# Fitting a helical minibinder to a DUF7668 domain

How does a small helical protein grip a surface where acidic side chains lie among exposed aromatic and aliphatic ones? Covering nonpolar groups releases water, but covering a carboxylate without giving it a partner is costly. That is the problem posed by this site on a DUF7668 domain-containing protein from Bacillota.

Target sequence: MVYAEKGKEQESFIAFIEHALGILSAENYSSFLAQFDSSRLSEQDLILALRYLDETRPVLKVDNPVLVTNRYQEECLAPFSDGGGFYLDYDLTTNGVGNDLTIQVEFLKEGDGYRVILEDLHTL

Starting binder: SLIAEIDELEREAGQLGPEGAALRQDFIQRLRARAGNPDENPTRQRDRLLADIARGRKKVAELRAAQ

Predicted structure:
Amino acid sequence: MVYAEKGKEQESFIAFIEHALGILSAENYSSFLAQFDSSRLSEQDLILALRYLDETRPVLKVDNPVLVTNRYQEECLAPFSDGGGFYLDYDLTTNGVGNDLTIQVEFLKEGDGYRVILEDLHTL
Amino acid sequence: SLIAEIDELEREAGQLGPEGAALRQDFIQRLRARAGNPDENPTRQRDRLLADIARGRKKVAELRAAQ
């Protein structure tokens, strides 16, 4: 669950994902997945995505975005058209440079907060 | 339709070099798979797919400009 004051959703959602990416940057895959209320990716799916869907490639180490001083990352937060929440695309970096991976996360209204779903990790 | 937009994106990517071929093999095939697999919430699936298509069109435009 993520809780956000009305009008401060973006700040809260960005703070959530940056915290989770800090865990991912430490290569703690099960702990990263545990940050979400649910995930469409298994740990195996996550690791394969970090290999660019190629089991012969090494697992990519992603930056902790809080520690990156150069802002090459882009995030895109948008509301769902049904008013039920938001979706967030957050571009990842490695060694301060975009690595062509994007994490997709959904924040769905539930009670006084948002249920957080890891949607995908993919190239583009 | 979403399928028509994905078809157009694939056609445009196919007019590019190796980077366009990579886009077709990974990103575009992923869009097709998701569009062909109905979600529990089709409205939100459509929102997400349209956003992904827009990212793909932006990438194609960037690759074309770099040629």

All structures here are modeled, so every effect on binding is a prediction rather than a measurement.

At the start, binder helix 3 lies across the target's strands and an adjoining loop, while helix 2 meets its C-terminal end. Each variant is built on the incumbent, the best design so far. Residues belong to the binder unless assigned to the target.

## Glu39 and Tyr47

What happens with glutamate in place of Asp39 and tyrosine in place of Asp47? The predicted effect is strongly negative. Asp39, in a loop, pairs with target Arg40, while Asp47, on helix 3, rests against target Phe80 and hydrogen-bonds to target Ser81. Tyrosine may fit poorly there, but the variant has no reliable pose to inspect.

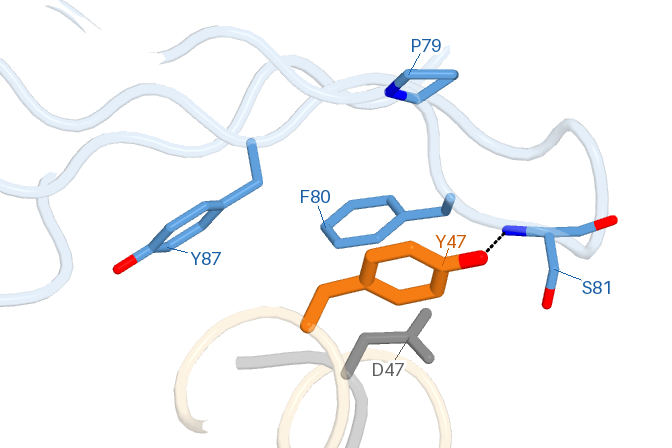
Tyrosine (orange) in place of Asp47 (gray), with target Phe80 and Ser81 (blue). Throughout, dashed lines are the polar contacts of just the one model drawn; a bond that most other predictions lack is treated as absent in the text.

## Ala30 and Ile40

Do alanine in place of Arg30 and isoleucine in place of Glu40 matter? They are predicted to be neutral. Helix 2 loses its hydrogen bonds to target His122 and Thr123, which suggests these are dispensable. Position 40 makes no lasting contact either way.

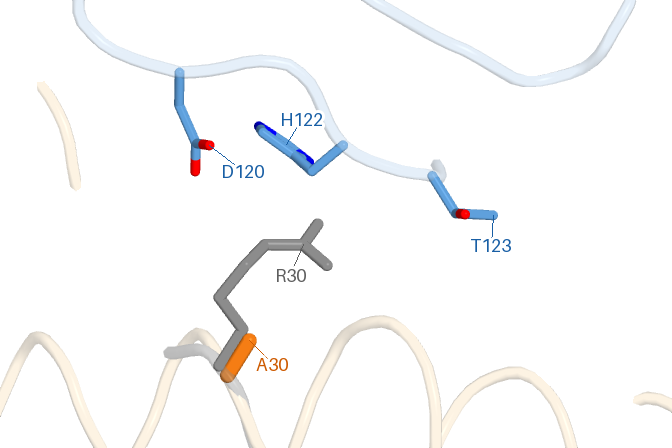
Alanine in place of Arg30, with target His122 and Thr123.

## Gly26, Tyr34, Asp48 and Tyr52

What about glycine in place of Asp26, aspartate in place of Arg48, and tyrosine in place of both Arg34 and Asp52? Predicted affinity falls. Arg48 forms a salt bridge with target Asp89, whereas Asp48 sits near target Glu106 and Glu119. Repulsion plausibly outweighs Tyr52's new packing against target His122 and Leu124.

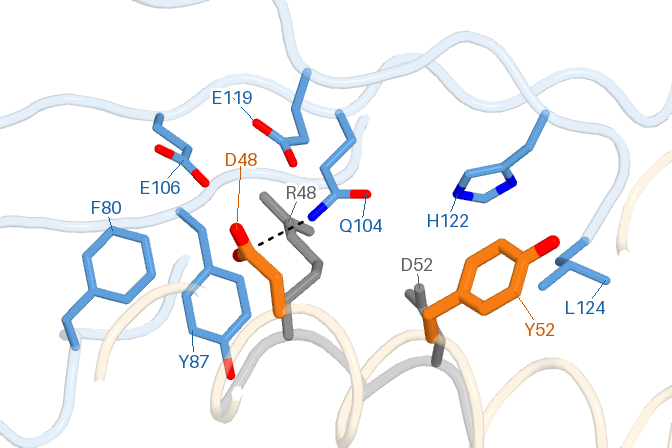
Aspartate in place of Arg48 and tyrosine in place of Asp52, with target Glu106, Glu119 and His122.

## Thr47 and Tyr55

How do threonine in place of Asp47 and tyrosine in place of Arg55 fare? They are computed to be highly unfavorable. Arg55, on helix 3, pairs with target Asp91 and hydrogen-bonds to target Thr102. With both charged residues replaced, no dependable complex emerges, and either swap could be responsible.

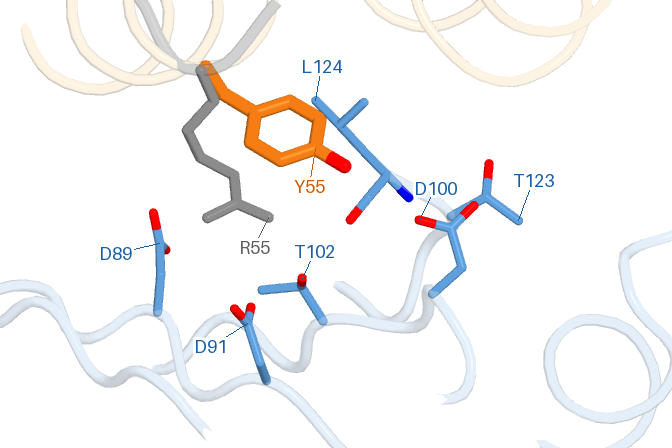
Tyrosine in place of Arg55, overlaid on the incumbent's pose, with target Asp91 and Thr102.

## Asn30 and Leu34

What follows from asparagine in place of Arg30 and leucine in place of Arg34? The pair is predicted to impair binding. Neither new side chain engages the target, and Arg48 leaves target Tyr87 and Asp89 for target Glu106 and Glu119. Since the Ala30 variant is tolerated, this rearrangement may matter more than losing Arg30.

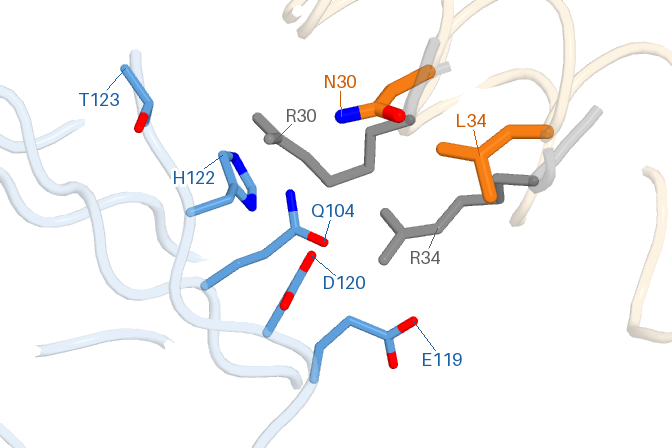
Asparagine in place of Arg30 and leucine in place of Arg34, with target Glu119 and His122.

## Trp39, Val47, Tyr51 and Tyr55

What of tryptophan in place of Asp39, valine in place of Asp47, and tyrosine in place of both Ala51 and Arg55? Predicted affinity falls sharply, leaving the pose uncertain. Several polar partners disappear, and a ring may crowd the spot where little Ala51 meets target Tyr87.

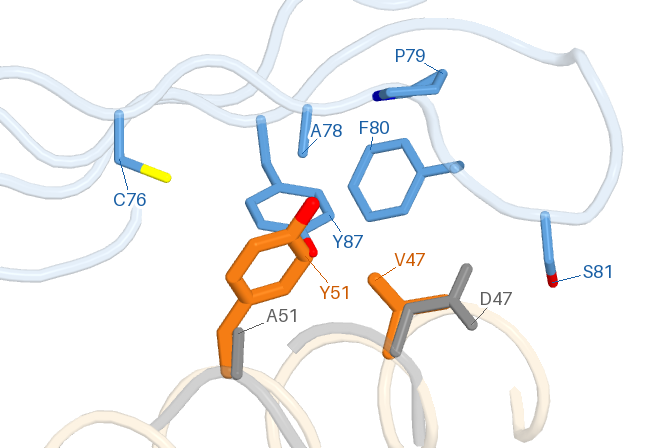
Valine in place of Asp47 and tyrosine in place of Ala51, overlaid on the incumbent's pose, with target Phe80 and Tyr87.

## Asn39, Gly51, Gly55 and His59

How does the binder take asparagine in place of Asp39, glycine in place of both Ala51 and Arg55, and histidine in place of Lys59? The set is predicted to be deleterious. His59 still meets target Leu124, but salt bridges to target Arg40 and Asp91 vanish. Glycines may also loosen helix 3.

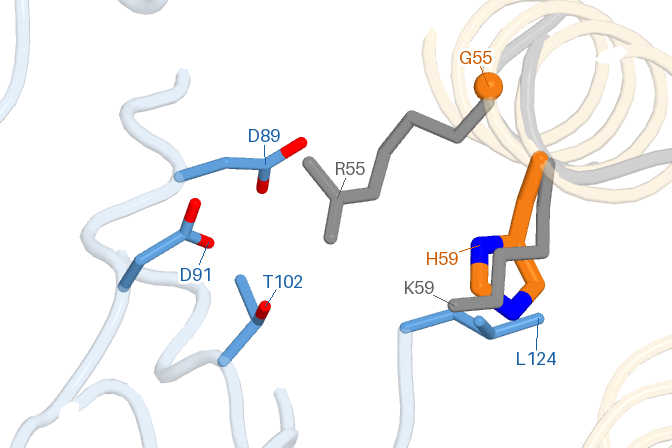
Glycine in place of Arg55 and histidine in place of Lys59, with target Asp91 and Leu124.

## Lys34 and Met48

What do lysine in place of Arg34 and methionine in place of Arg48 do? They are predicted to improve binding, and this variant becomes the incumbent. Lys34 gains a salt bridge to target Asp120. Met48 gives up target Asp89 but spreads across target Phe80, Tyr87, Gln104, Glu106 and Glu119, so flexible nonpolar packing may repay the lost charge.

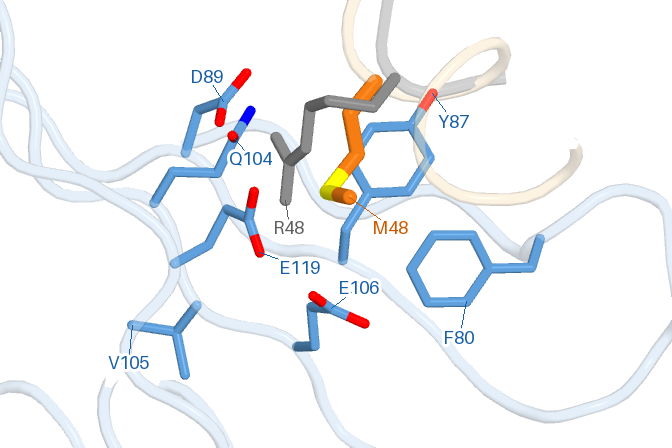
Methionine in place of Arg48, with target Phe80 and Tyr87.

## Ala47 and Leu55

Where do alanine in place of Asp47 and leucine in place of Arg55 lead? The predicted effect is severely negative, with no trustworthy pose. Neither side chain can supply the incumbent's hydrogen bonds to target Ser81 and the backbone of target Leu124, a possible cause.

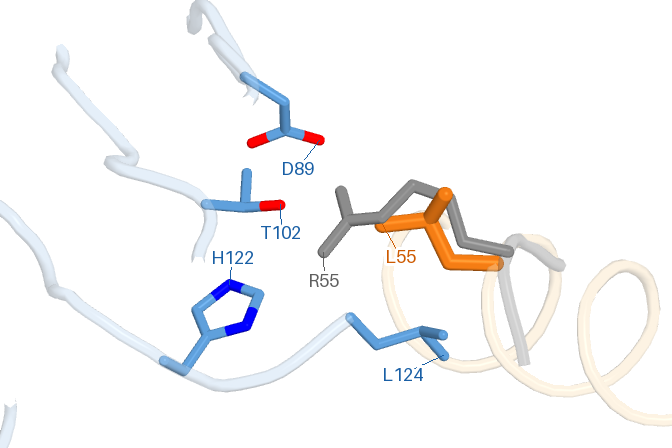
Leucine in place of Arg55, overlaid on the incumbent's pose, with target Thr102 and Leu124.

## Asn26 and Ile43

Do asparagine in place of Asp26 and isoleucine in place of Thr43 make a difference? Predicted affinity rises, and both carry forward. Residue 26 moves from target Thr123 to target Leu53, where a neutral amide may suit better than a charge. Ile43 only grazes target Ser81 and Asp82, while Lys59 gains a salt bridge to target Asp100.

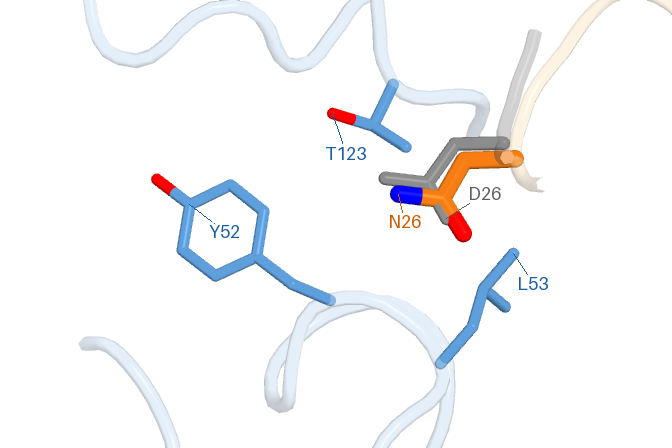
Asparagine in place of Asp26, with target Leu53 and Thr123.

## Ile47 and Asn48

What comes of isoleucine in place of Asp47 and asparagine in place of Met48? They are predicted to be strongly deleterious, and the binder cannot be placed reliably. Isoleucine's side chain cannot hydrogen-bond to target Ser81, and asparagine is probably too short and polar to cover methionine's aromatic patch.

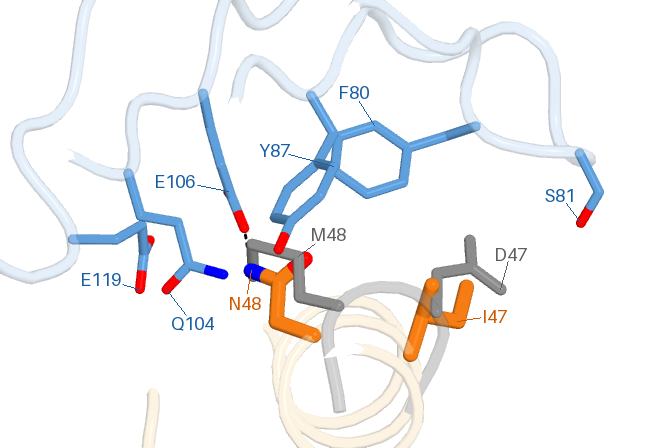
Isoleucine in place of Asp47 and asparagine in place of Met48, with target Phe80, Ser81 and Tyr87.

## Leu5, Leu12, Lys27 and Arg48

What about leucine in place of both Glu5 and Glu12, lysine in place of Phe27, and arginine in place of Met48? The combination is computed to be favorable and becomes the incumbent. Lys27 keeps phenylalanine's packing against target His122 and Leu124 and adds a hydrogen bond to target Gln104. Arg48 regains target Asp89 while still covering target Phe80 and Tyr87.

The pose shifts, bringing Glu19 to target Arg57, Leu23 to target Ala49 and Leu9 to target Leu124. The new helix 1 leucines make no lasting target contact, and no swap can take sole credit.

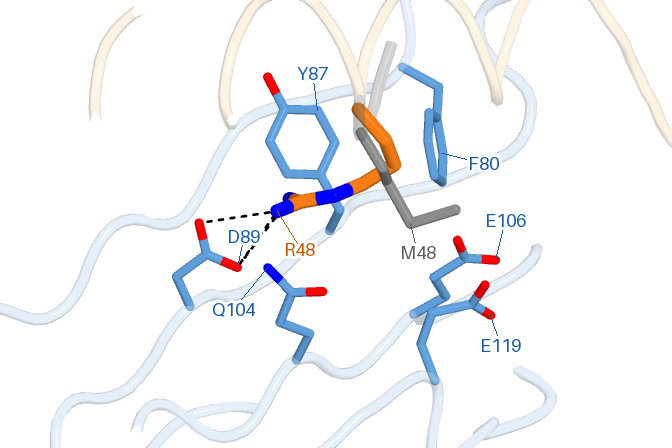
Arginine in place of Met48, with target Phe80, Tyr87 and Asp89.

## Phe22, Asp40, Trp44 and Tyr59

How do phenylalanine in place of Ala22, aspartate in place of Glu40, tryptophan in place of Arg44 and tyrosine in place of Lys59 fare? Predicted affinity falls steeply. Phe22 merely brushes the target, and Asp40 still pairs with target Arg40. Trp44 and Tyr59 add packing, apparently too little to offset lost salt bridges to target Asp82, Asp100 and Glu74.

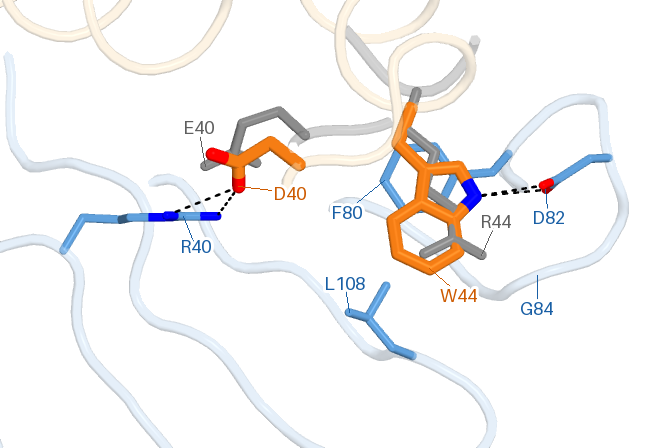
Tryptophan in place of Arg44 and aspartate in place of Glu40, with target Arg40 and Asp82.

## Met13 and Leu52

What changes with methionine in place of Ala13 and leucine in place of Asp52? Predicted affinity holds level, so the incumbent stays. Both settle against target Leu124 as Leu9 and Arg24 lose it. Relief from repulsion by target Asp89 may balance the lost hydrogen bond to target Gln104.

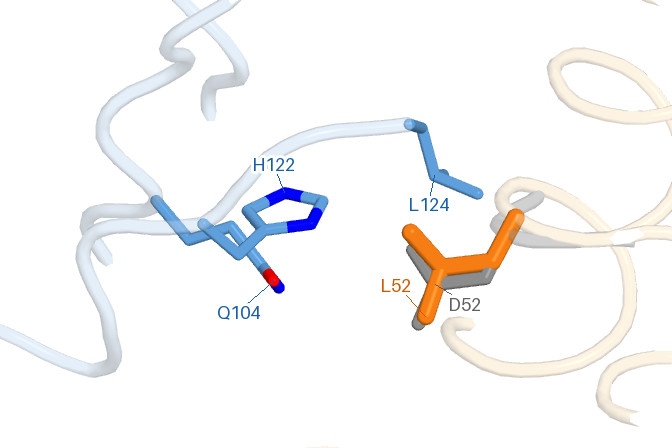
Leucine in place of Asp52, with target Gln104 and Leu124.

## Arg34, Thr43, Lys50 and Ile63

What of arginine in place of Lys34, threonine in place of Ile43, lysine in place of Leu50 and isoleucine in place of Leu63? They are predicted to be neutral and are not kept. Arg34 preserves the salt bridge to target Glu119, and the other positions have little or no target contact.

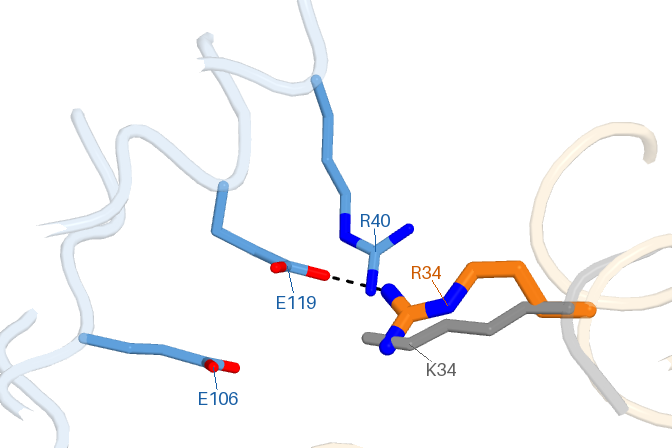
Arginine in place of Lys34, with target Arg40 and Glu119.

## Phe23 and Leu27

How does helix 2 take phenylalanine in place of Leu23 and leucine in place of Lys27? The swaps are predicted to impair binding greatly. Leu23 nestles among target Ala49, Leu53, His122 and Thr123, whereas Phe23, perhaps too bulky, holds none of them. Leu27 retains only target Leu124.

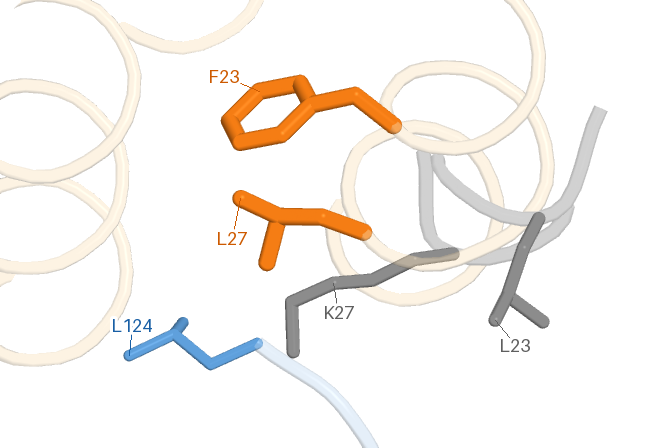
Phenylalanine in place of Leu23 and leucine in place of Lys27, with target Leu124 and the old binder overlaid on the new pose.

## Val9 and Pro43

Do valine in place of Leu9 and proline in place of Ile43 alter much? The predicted effect is neutral, and the incumbent stands. Val9 still reaches target Leu124. Pro43 stays peripheral, near the start of helix 3, where proline is often tolerated.

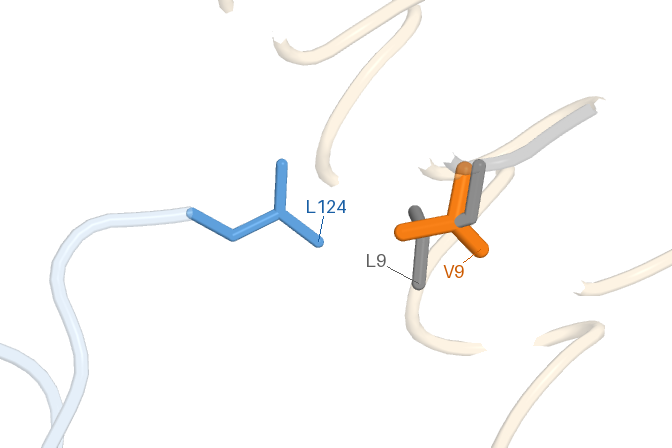
Valine in place of Leu9, with target Leu124.

## Tyr9 and His47

What results from tyrosine in place of Leu9 and histidine in place of Asp47? The variant is computed to be unfavorable. Tyr9 only skims target Leu124. His47 hydrogen-bonds to the backbone of target Ser81 but misses its side chain. Either loss could contribute.

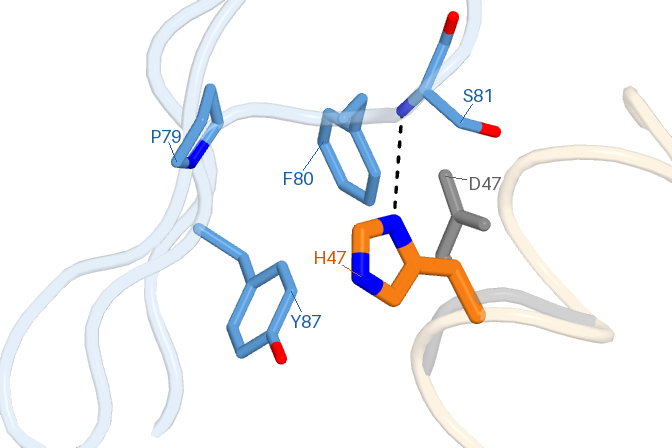
Histidine in place of Asp47, with target Phe80 and Ser81.

## What this target wants from a binder

The best design overall carries Leu5, Leu12, Asn26, Lys27, Lys34 and Ile43, with Arg48 restored. It is predicted to bind far better than the start, through a confidently modeled interface.

Final binder: SLIALIDELERLAGQLGPEGAALRQNKIQRLRAKAGNPDENPIRQRDRLLADIARGRKKVAELRAAQ

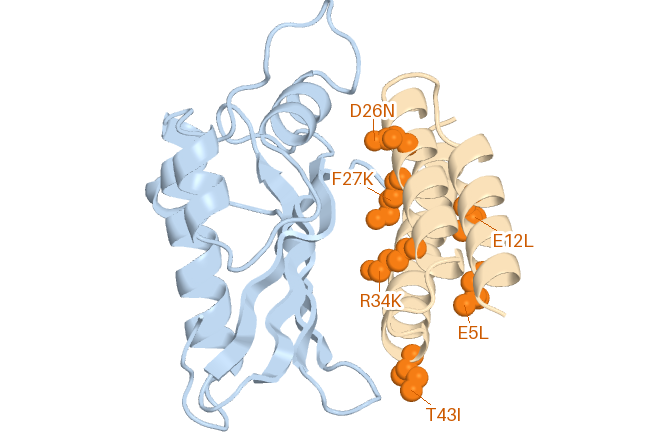
The final complex, with the target pale blue, the binder pale orange and side chains that differ from the start as orange spheres.

On helix 3, the predictions favor aspartate at 47 to hydrogen-bond with target Ser81. Every variant replacing it fares worse, although none changes it alone. They also favor positive charges at 44, 55 and 59 facing the target's acids, a small residue at 51, and a long arginine or methionine at 48 over target Phe80 and Tyr87.

On helix 2, they favor leucine at 23, a neutral amide at 26, lysine at 27 for both packing and hydrogen bonding, and a positive charge at 34. Because the swaps come in groups, these preferences are inferences. The predictions argue against short polar or acidic residues at 48, an aromatic ring at 23, and trading helix 3's salt bridges for bulk.